The target, a ParA family protein from Bifidobacterium: MLKSTILVAVADIKGGVGKTTTAMLIAGCLARRGEHVTVLDADNTGGATLWDEYVRIEDDRRRKEDEANGTPHKPYKLGFDVIQTNDVILGMPDRIRERYKGWVIIDTPPSDAGTVQTALQAADVSIIPCQPSISDLSHAGKTYAAARNGIILLTRVKARTKLARDAVKQLDDLEATRFETVIHEREAIKNLYGTNQIDNRDYASVTQELIDLVKQFGIE

The starting design, a 68-residue minibinder: MNFKELPPEEQLDKVFEIFKDFLAPYTDDEEKIREEAEFVVKGGGRIDEEQAKRRAKQFKRMYEVLGL

Folding the sequences together gives this model.
């Protein structure tokens, strides 16, 4: 029996690894495919919630301009909801599945190992972003060892470098499950924060891999 | 022995001993080993002995591959 709600955590115990970016871009790619998506923001330092707020502010600005120009308003929206949450709610995954249908993506805080652990336990699949360095691989490996269904995502990859090749080899030698697609380092990704322009070809490929994996395991 | 039926504190002690045995070639820092075991137990929920050994092997491989 396929689940009506697919719960995906984006998790790592290390800060600054691109958890919010990963959550929002995968949500955007899913939404563009016609999927119903909710992002649950468990990080109260501003991550996904602040991104959504900037989009709402820009939509309001455009609505006022459209009114002044006498033109119909063209909405400026993400295509999915962003809802603030916490570790108490994350500890009740059945309640989450009752309230939210389709894809639910959890963005976890960097400095709260307890909330990260609760999200890992609740999720059907956990995406673990990891940059190509020994320190980042170590933190990602620890998170992976705690996840029930973890998948490592290598991010900020500079193509054709020894560092990138070494990181891929090290992940394969760890025998950790990982996405085949890597996320390349791009200045354009930094400019997406706070906009509705959440599109990136690497994340689109990662999203396709995620969809296929969910179907293969009968989660959907 | 049935790990899943142990009180949480006793389960953690058992997982810690498994981690210590697997990691012995690489470290004797018992405080760090206990932190790693605790993280796995809290994140993984109720695990059995074979799951604890699999997690310990994952940490052992991290030491081997990453040179920690």
């Amino acid at each position: 029996m396929l689940k009506s709600t697919i719960l995906v955590a984006v998790a790592d115990i290390k800060g600054g690894v691109g958890k919010t970016t990963t959550a929002m871009l995968i949500a955007g790619c899913l939404a563009r495919r016609g999927e119903h998506v909710t992002v649950l923001d468990a990080d109260n330092t501003g991550g996904a919630t602040l991104w959504d707020e900037y989009v709402r502010i820009e939509d309001d600005r455009r609505r006022k301009e459209d009114e002044a120009n006498g033109t119909p308003h063209k909405p400026y929206k993400l295509g999915f909801d962003v809802i603030q949450t916490n570790d108490v709610i994350l500890g009740m995954p059945d309640r989450i599945r009752e309230r939210y249908k389709g894809w639910v993506i959890i963005d976890t805080p960097p400095s709260d190992a307890g909330t990260v652990q609760t999200a890992l336990q609740a999720a059907d699949v956990s995406i673990i972003p990891c940059q190509p360095s020994i320190s980042d691989l170590s933190h990602a490996g620890k998170t992976y060892a705690a996840a029930r269904n973890g998948i490592i995502l290598l991010t900020r990859v500079k193509a054709r470098t020894k560092l990138a090749r070494d990181a891929v080899k090290q992940l394969d030698d760890l025998e950790a499950t990982r996405f085949e697609t890597v996320i390349h380092e791009r200045e354009a990704i930094k400019n997406l924060y706070g906009t509705n322009q959440i599109d990136n070809r690497d994340y689109a490929s990662v999203t396709q891999e995620l969809i296929d994996l969910v179907k293969q395991f009968g989660i959907e | 022995m049935n790990f899943k039926e142990l009180p949480p504190e006793e389960q953690l002690d058992k997982v810690f001993e498994i981690f210590k045995d697997f990691l012995a070639p690489y470290t004797d820092d018992e405080e760090k080993i206990r932190e790693e075991a605790e993280f796995v137990v809290k994140g993984g929920g109720r695990i059995d002995e074979e799951q604890a050994k699999r997690r310990a092997k994952q940490f052992k491989r991290m030491y081997e591959v990453l040179g920690l």

The site was mostly helical. At its centre lay target Gly141, Ala145 and Ala146, small residues that leave the backbone accessible, alongside Lys142 and Tyr144. Target Ile13, Gln117 and Gln121 lined one flank, and Ile134, Leu137, Ser138 and the stretch from Gln170 to Ala176 lined the other. The binder's second helix reached the first flank and the centre through Phe39, Val40 and Lys42. Its third helix ran from the centre to the other flank with Arg55, Gln58, Phe59, Arg61, Met62, Val65 and Leu66. All structures and outcomes here were computed, and none was measured.

After p.Gly43Phe and p.Met62Tyr, the binder was predicted to bind far more loosely than the starting design. Binder Gly43 had lain just within reach of target Gln117, Leu120, Gln121 and Ala146, while Met62 had rested against target Ser138, Gly141, Lys142 and Leu174. The mutant could not be placed reliably, so there were no new contacts to read. Either ring may have been too bulky for its space. The starting sequence remained the working design.

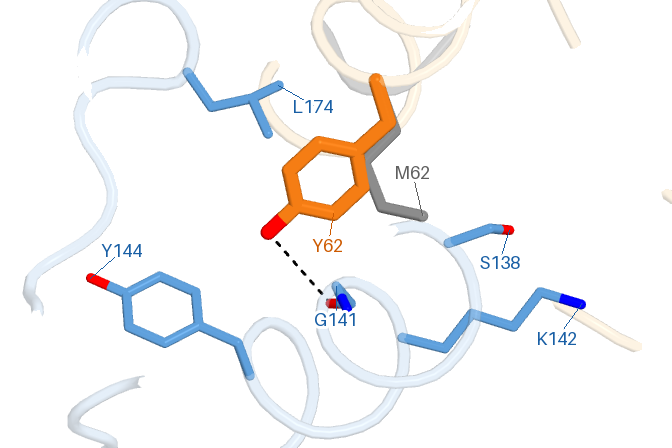
The p.Met62Tyr substitution, with the old side chain gray, the new one orange, and target Ser138, Gly141, Lys142, Tyr144 and Leu174 blue. Dashes in these pictures mark polar contacts in a single prediction; only those that persist from model to model count as bonds in the text.

The p.Leu68Gln mutant's computed affinity seemed about the same as the working design's. The binder's terminal leucine had leaned on target Ser138, whereas glutamine only grazed that residue and Ile134. That packing was apparently worth little, as might be expected at the end of a chain. The substitution was not adopted.

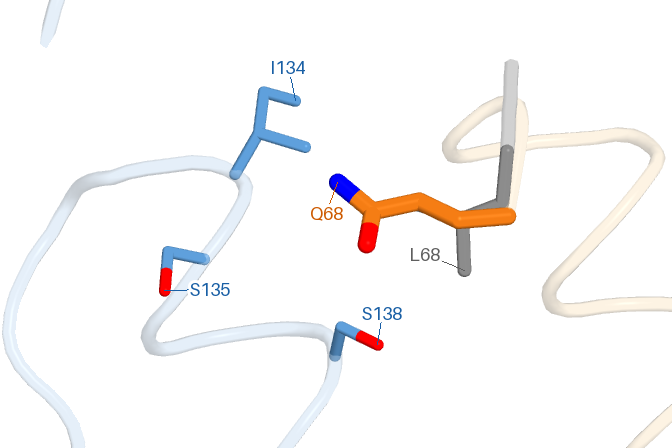
The p.Leu68Gln substitution near target Ile134, Ser135 and Ser138.

Next came p.Glu5Asp with p.Gln58Phe, which greatly helped predicted binding. Binder position 5, in a loop, made no lasting contact as either residue. In the third helix, Gln58 had lain against target Tyr144 and Ala145, and phenylalanine kept both while reaching Gly141, Leu174 and Ala176. Binder Arg61 gained a hydrogen bond to the backbone of target Leu174, although Arg55 lost its bond to target Ala147 and Met62 left target Lys142. A ring bridging this largely nonpolar patch is the likelier explanation, but neither substitution was tested alone. Both entered the working design.

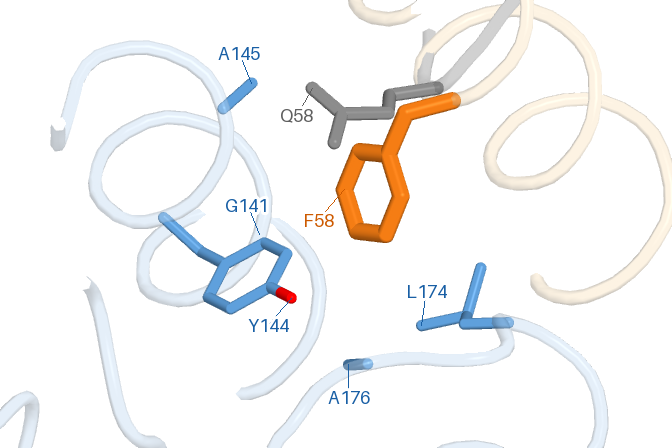
The p.Gln58Phe substitution among target Gly141, Tyr144, Ala145, Leu174 and Ala176.

With p.Val40Leu and p.Arg61Val, the binder was expected to hold far more loosely, and the pair was dropped. Binder Val40 had sat on target Ala145, and Arg61 had both lain along target Leu174 and bonded to its backbone. No dependable model of the complex emerged. Valine at 61 lacks arginine's reach and hydrogen-bonding groups, and leucine at 40 may have crowded a close approach, but their shares could not be separated.

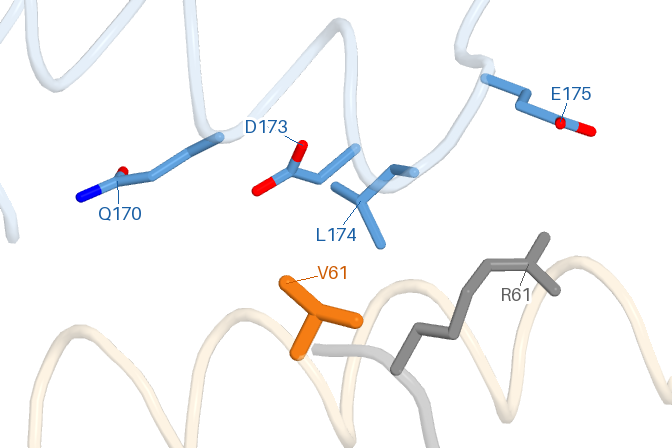
The p.Arg61Val substitution beside target Gln170, Asp173, Leu174 and Glu175.

For p.Val65Ile, modelled affinity appeared essentially level with the working design's. At this third-helix position, isoleucine met the same target residues as valine, namely Gln170, Asp173 and Leu174, while neighbouring binder Leu66 lost touch with target Ile134. The extra carbon seemed to fit without finding a new partner, and valine stayed.

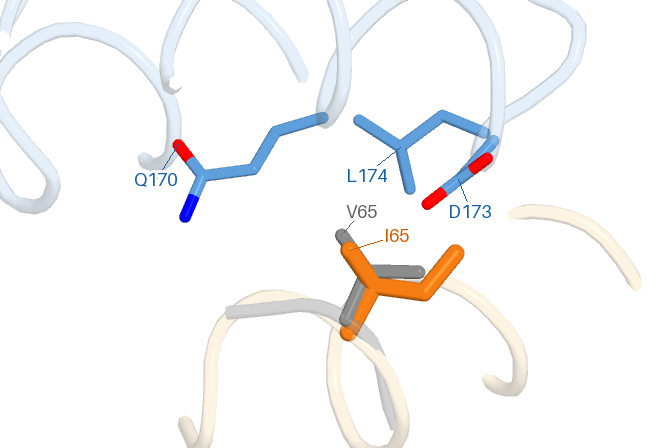
The p.Val65Ile substitution with target Gln170, Asp173 and Leu174.

Then there was p.Gly45Pro, which made no real difference to predicted binding. In the loop after the binder's second helix, glycine and proline alike only brushed target Gln121. The backbone of binder Lys42 picked up a hydrogen bond to target Gln117, to no evident benefit. The loop apparently tolerated a stiffer residue, but the working design kept glycine.

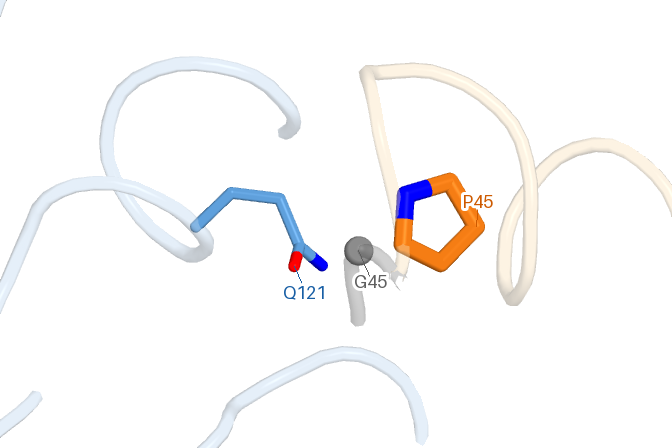
The p.Gly45Pro substitution near target Gln121.

After p.Phe58Tyr and p.Phe59Gly, modelled binding was far weaker. Binder Phe58 had spanned the target patch from Gly141 to Ala176, and Phe59 had covered target Lys142 and Ala145. The mutant's position on the target was too uncertain to interpret. Glycine removes a whole ring and tends to destabilize a helix, while tyrosine may have pushed a hydroxyl into nonpolar surroundings. Either could have contributed, and both phenylalanines were retained.

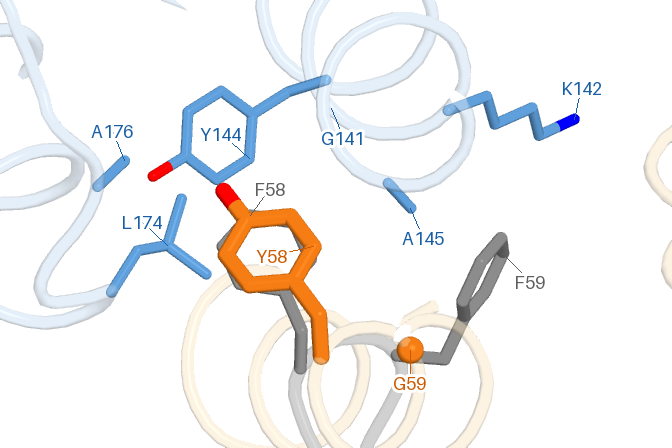
The p.Phe58Tyr and p.Phe59Gly substitutions with target Gly141, Lys142, Tyr144, Ala145, Leu174 and Ala176.

The p.Gly44Ser mutant's predicted affinity was higher than the working design's. At the end of the binder's second helix, Gly44 already shared a backbone-to-backbone hydrogen bond with target Ala146. Serine preserved it and added a second, from its hydroxyl to the same residue's backbone. With no other substitution involved, that extra bond plausibly explained the gain. Ser44 was carried forward.

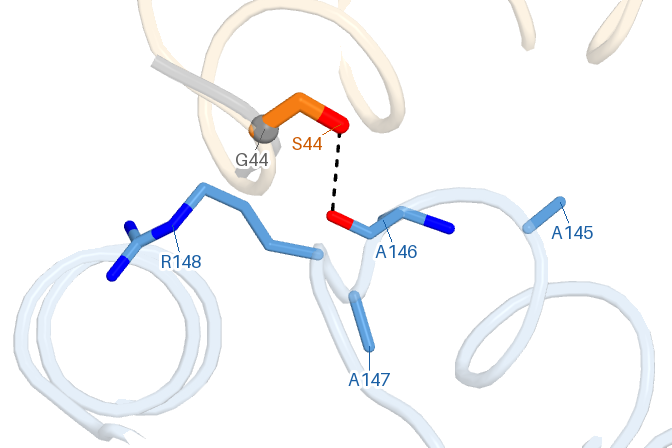
The p.Gly44Ser substitution beside target Ala145, Ala146, Ala147 and Arg148.

The next mutant combined p.Ser44Lys and p.Met62Val, which badly hurt computed binding. Binder position 44 lost both bonds to target Ala146, and the lysine lay instead against target Gly91 and Thr118, its backbone bonding to the latter. The shorter Val62 kept target Gly141 and Leu174 but lost Ser138. Binder Phe39 and Lys42 came off target Gln117, and Val40 off target Ala145. The binder seemed to have shifted, and new contacts, such as its Glu36 with target Lys142, did not compensate. Neither substitution was kept.

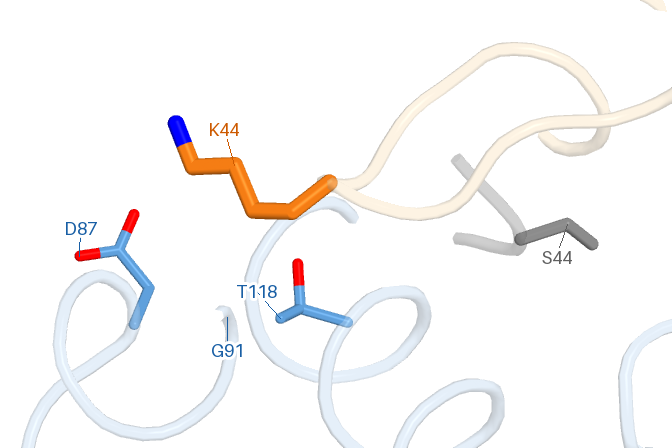
The p.Ser44Lys substitution, with the old binder laid onto the new pose, near target Asp87, Gly91 and Thr118.

After p.Gly43Leu and p.Val65Thr, the binder was predicted to hold much less tightly, so the working design stood. In that design, Gly43 shared a main-chain hydrogen bond with target Gln121. Leucine still bonded to that residue through its backbone and pressed on target Gln117, Leu120 and Ala146, but binder Phe39 lost target Ala113, Gln117 and Ala146. The new side chain may simply have displaced the ring. The more polar Thr65 also gave up target Asp173, so the loss could not be assigned to one position.

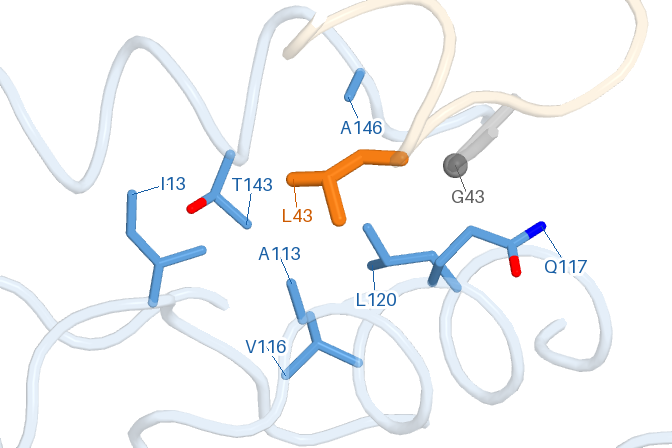
The p.Gly43Leu substitution among target Ile13, Ala113, Gln117, Leu120 and Ala146.

With p.Arg61Tyr and p.Leu66Phe, computed affinity fell far below the working design's. Binder Tyr61 only skimmed target Leu174, forfeiting arginine's hydrogen bond there and its contact with target Glu175. Phe66 traded target Ile134 for Leu174, and binder Phe39, Lys42 and Val65 each lost a contact. Removing a positive charge beside an acidic residue may have been costly, as may the larger ring at 66. Both were discarded.

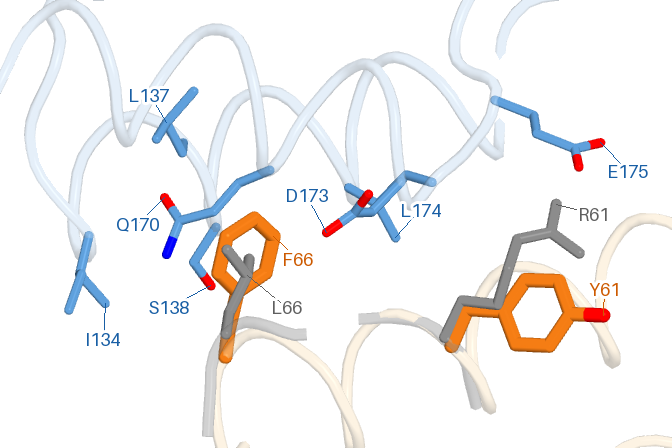
The p.Leu66Phe and p.Arg61Tyr substitutions with target Ile134, Leu137, Ser138, Gln170, Leu174 and Glu175.

As for p.Gly43Arg with p.Phe59Tyr, the pair sharply weakened predicted binding and was not kept. Binder Arg43 lay against target Gln117, Leu120 and Ala146 without glycine's bond to Gln121, while Tyr59 kept the same partners as phenylalanine. Binder Phe39 again lost target Ala113 and Gln117, and Val40 lost target Ala145. The resemblance to the Leu43 mutant suggested that bulk at 43 was the trouble whatever its chemistry, though a cost from the hydroxyl at 59 could not be excluded.

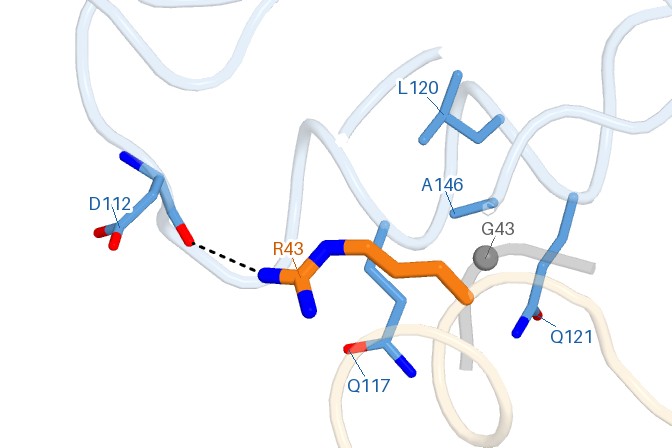
The p.Gly43Arg substitution near target Asp112, Gln117, Leu120, Gln121 and Ala146.

After p.Ser44Leu and p.Leu68Gln, the binder was expected to bind more tightly. Binder Leu44 gave up serine's side-chain bond but kept the backbone bond to target Ala146 and spread across Ala146, Ala147 and Arg148. Binder Arg55 also settled against target Ala145. Position 68 made only glancing contact before and after, and its substitution had been neutral in the starting design, which pointed to Leu44 as the probable source. Broader packing apparently outweighed one hydrogen bond. Both substitutions joined the working design.

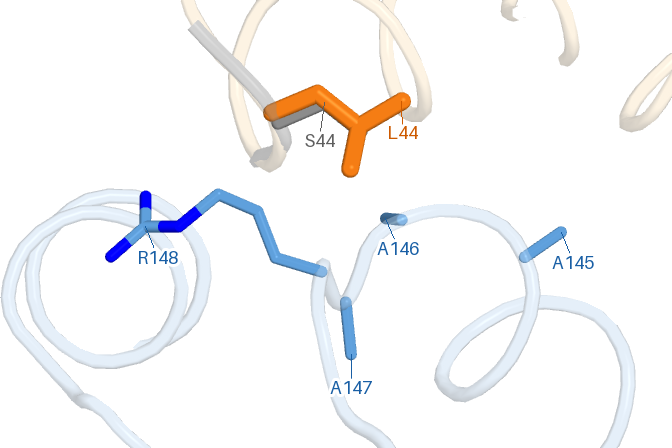
The p.Ser44Leu substitution beside target Ala145, Ala146, Ala147 and Arg148.

The mutant carrying p.Val40Leu and p.Met62His had a far lower modelled affinity than the working design. Binder Leu40 still met target Ala145, and His62 added a contact with target Lys142 and a hydrogen bond to the backbone of Ser138. However, binder Leu44 lost its backbone bond to target Ala146, and Phe58 no longer reached target Ala176. A longer residue at 40 may have propped the second helix away, or a polar ring may have suited methionine's niche poorly. Neither was adopted.

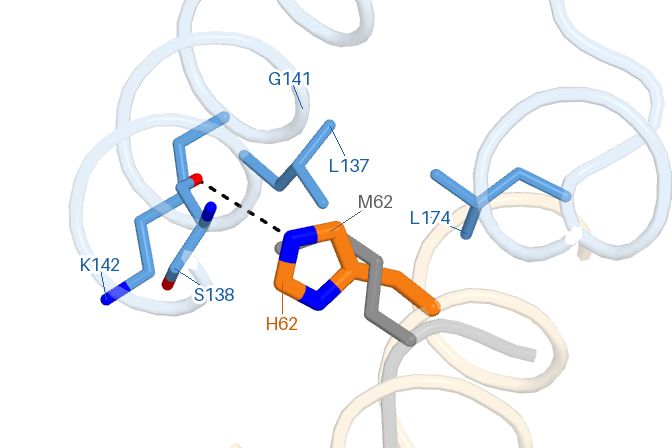
The p.Met62His substitution among target Leu137, Ser138, Gly141, Lys142 and Leu174.

Next came p.Glu36Thr with p.Val40Phe, which greatly impaired predicted binding. In the binder's second helix, Glu36 had been at the edge of contact with target Lys142, whereas threonine had neither a steady partner nor the complementary charge. Phe40 covered target Ala146 as well as Ala145, but the backbone bonds from binder Lys42 to target Gln121 and from Leu44 to target Ala146 disappeared. This again suggested a wedge at 40, although the lost charge may also have mattered. The working design was unchanged.

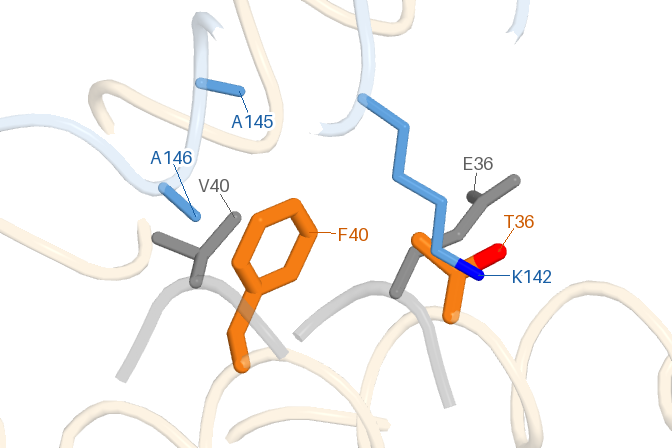
The p.Val40Phe and p.Glu36Thr substitutions with target Lys142, Ala145 and Ala146.

After p.Phe59Leu and p.Met62Trp, the binder was predicted to bind more loosely. Binder Leu59 held target Ala145 but lost Lys142. Trp62 reached that lysine and bonded to the backbone of target Ser138, yet gave up Leu174. Binder Arg55 lost its bond to target Ala145, and Phe58 lost target Ala176, as it had in the His62 mutant. A ring at 62 may have disturbed its neighbours, though the smaller residue at 59 could also have been responsible. The pair was set aside.

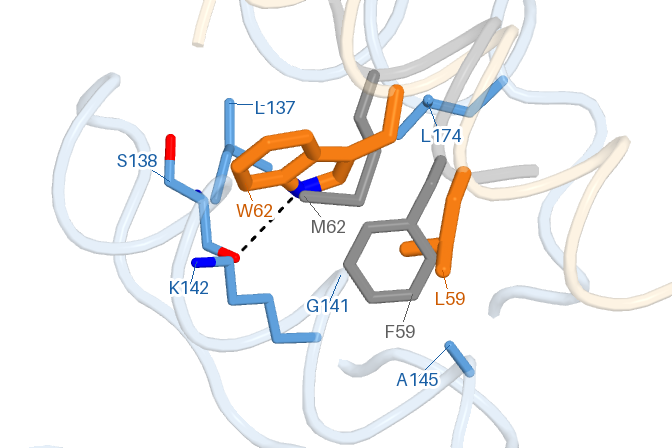
The p.Met62Trp and p.Phe59Leu substitutions with target Leu137, Ser138, Gly141, Lys142, Ala145 and Leu174.

The best design overall therefore carried p.Glu5Asp, p.Gly44Leu (by way of serine), p.Gln58Phe and p.Leu68Gln. Its interface was modelled with confidence, and its predicted binding was far better than at the start.

Its sequence was: MNFKDLPPEEQLDKVFEIFKDFLAPYTDDEEKIREEAEFVVKGLGRIDEEQAKRRAKFFKRMYEVLGQ

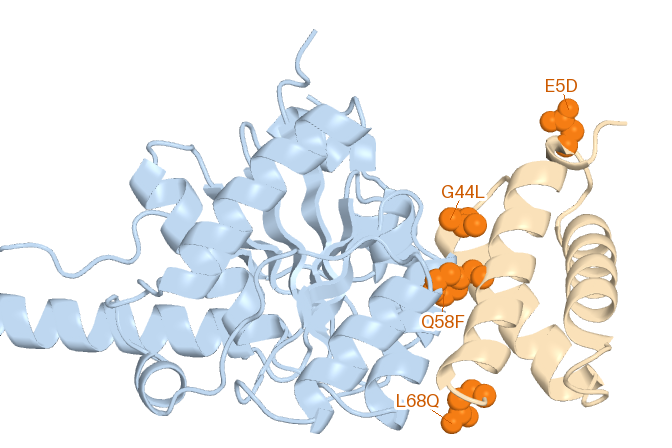
The whole final complex, with the target pale blue, the binder pale orange and the side chains that differ from the start as orange spheres.

The predictions favored a binder that lay close against target Gly141, Ala145 and Ala146, covering them with nonpolar side chains and bonding to the exposed backbone nearby. The gains came with phenylalanine at binder position 58, reaching across to target Leu174 and Ala176, and with a residue at 44 that added contact while preserving the backbone bond to target Ala146. Serine did that, and leucine apparently did it better. Binder Phe39, Val40, Phe59, Met62 and Leu66 supplied the surrounding packing, with valine or isoleucine at 65. Binder Arg55 and Arg61 bonded to the target backbone, the latter also pairing with target Glu175, while the main chain of Lys42 and Gly43 held target Gln121. Binder positions 45 and 68 tolerated the substitutions tried.

The predictions disfavored mutants with bulk at binder Gly43, larger residues at Val40, lysine at 44, or replacements for Phe59, Arg61 or Met62, although all of these came in pairs and the individual blame is inferred. Several such mutants gained local contacts while losing established ones, so the models favored added bulk only where the rest of the interface could stay seated.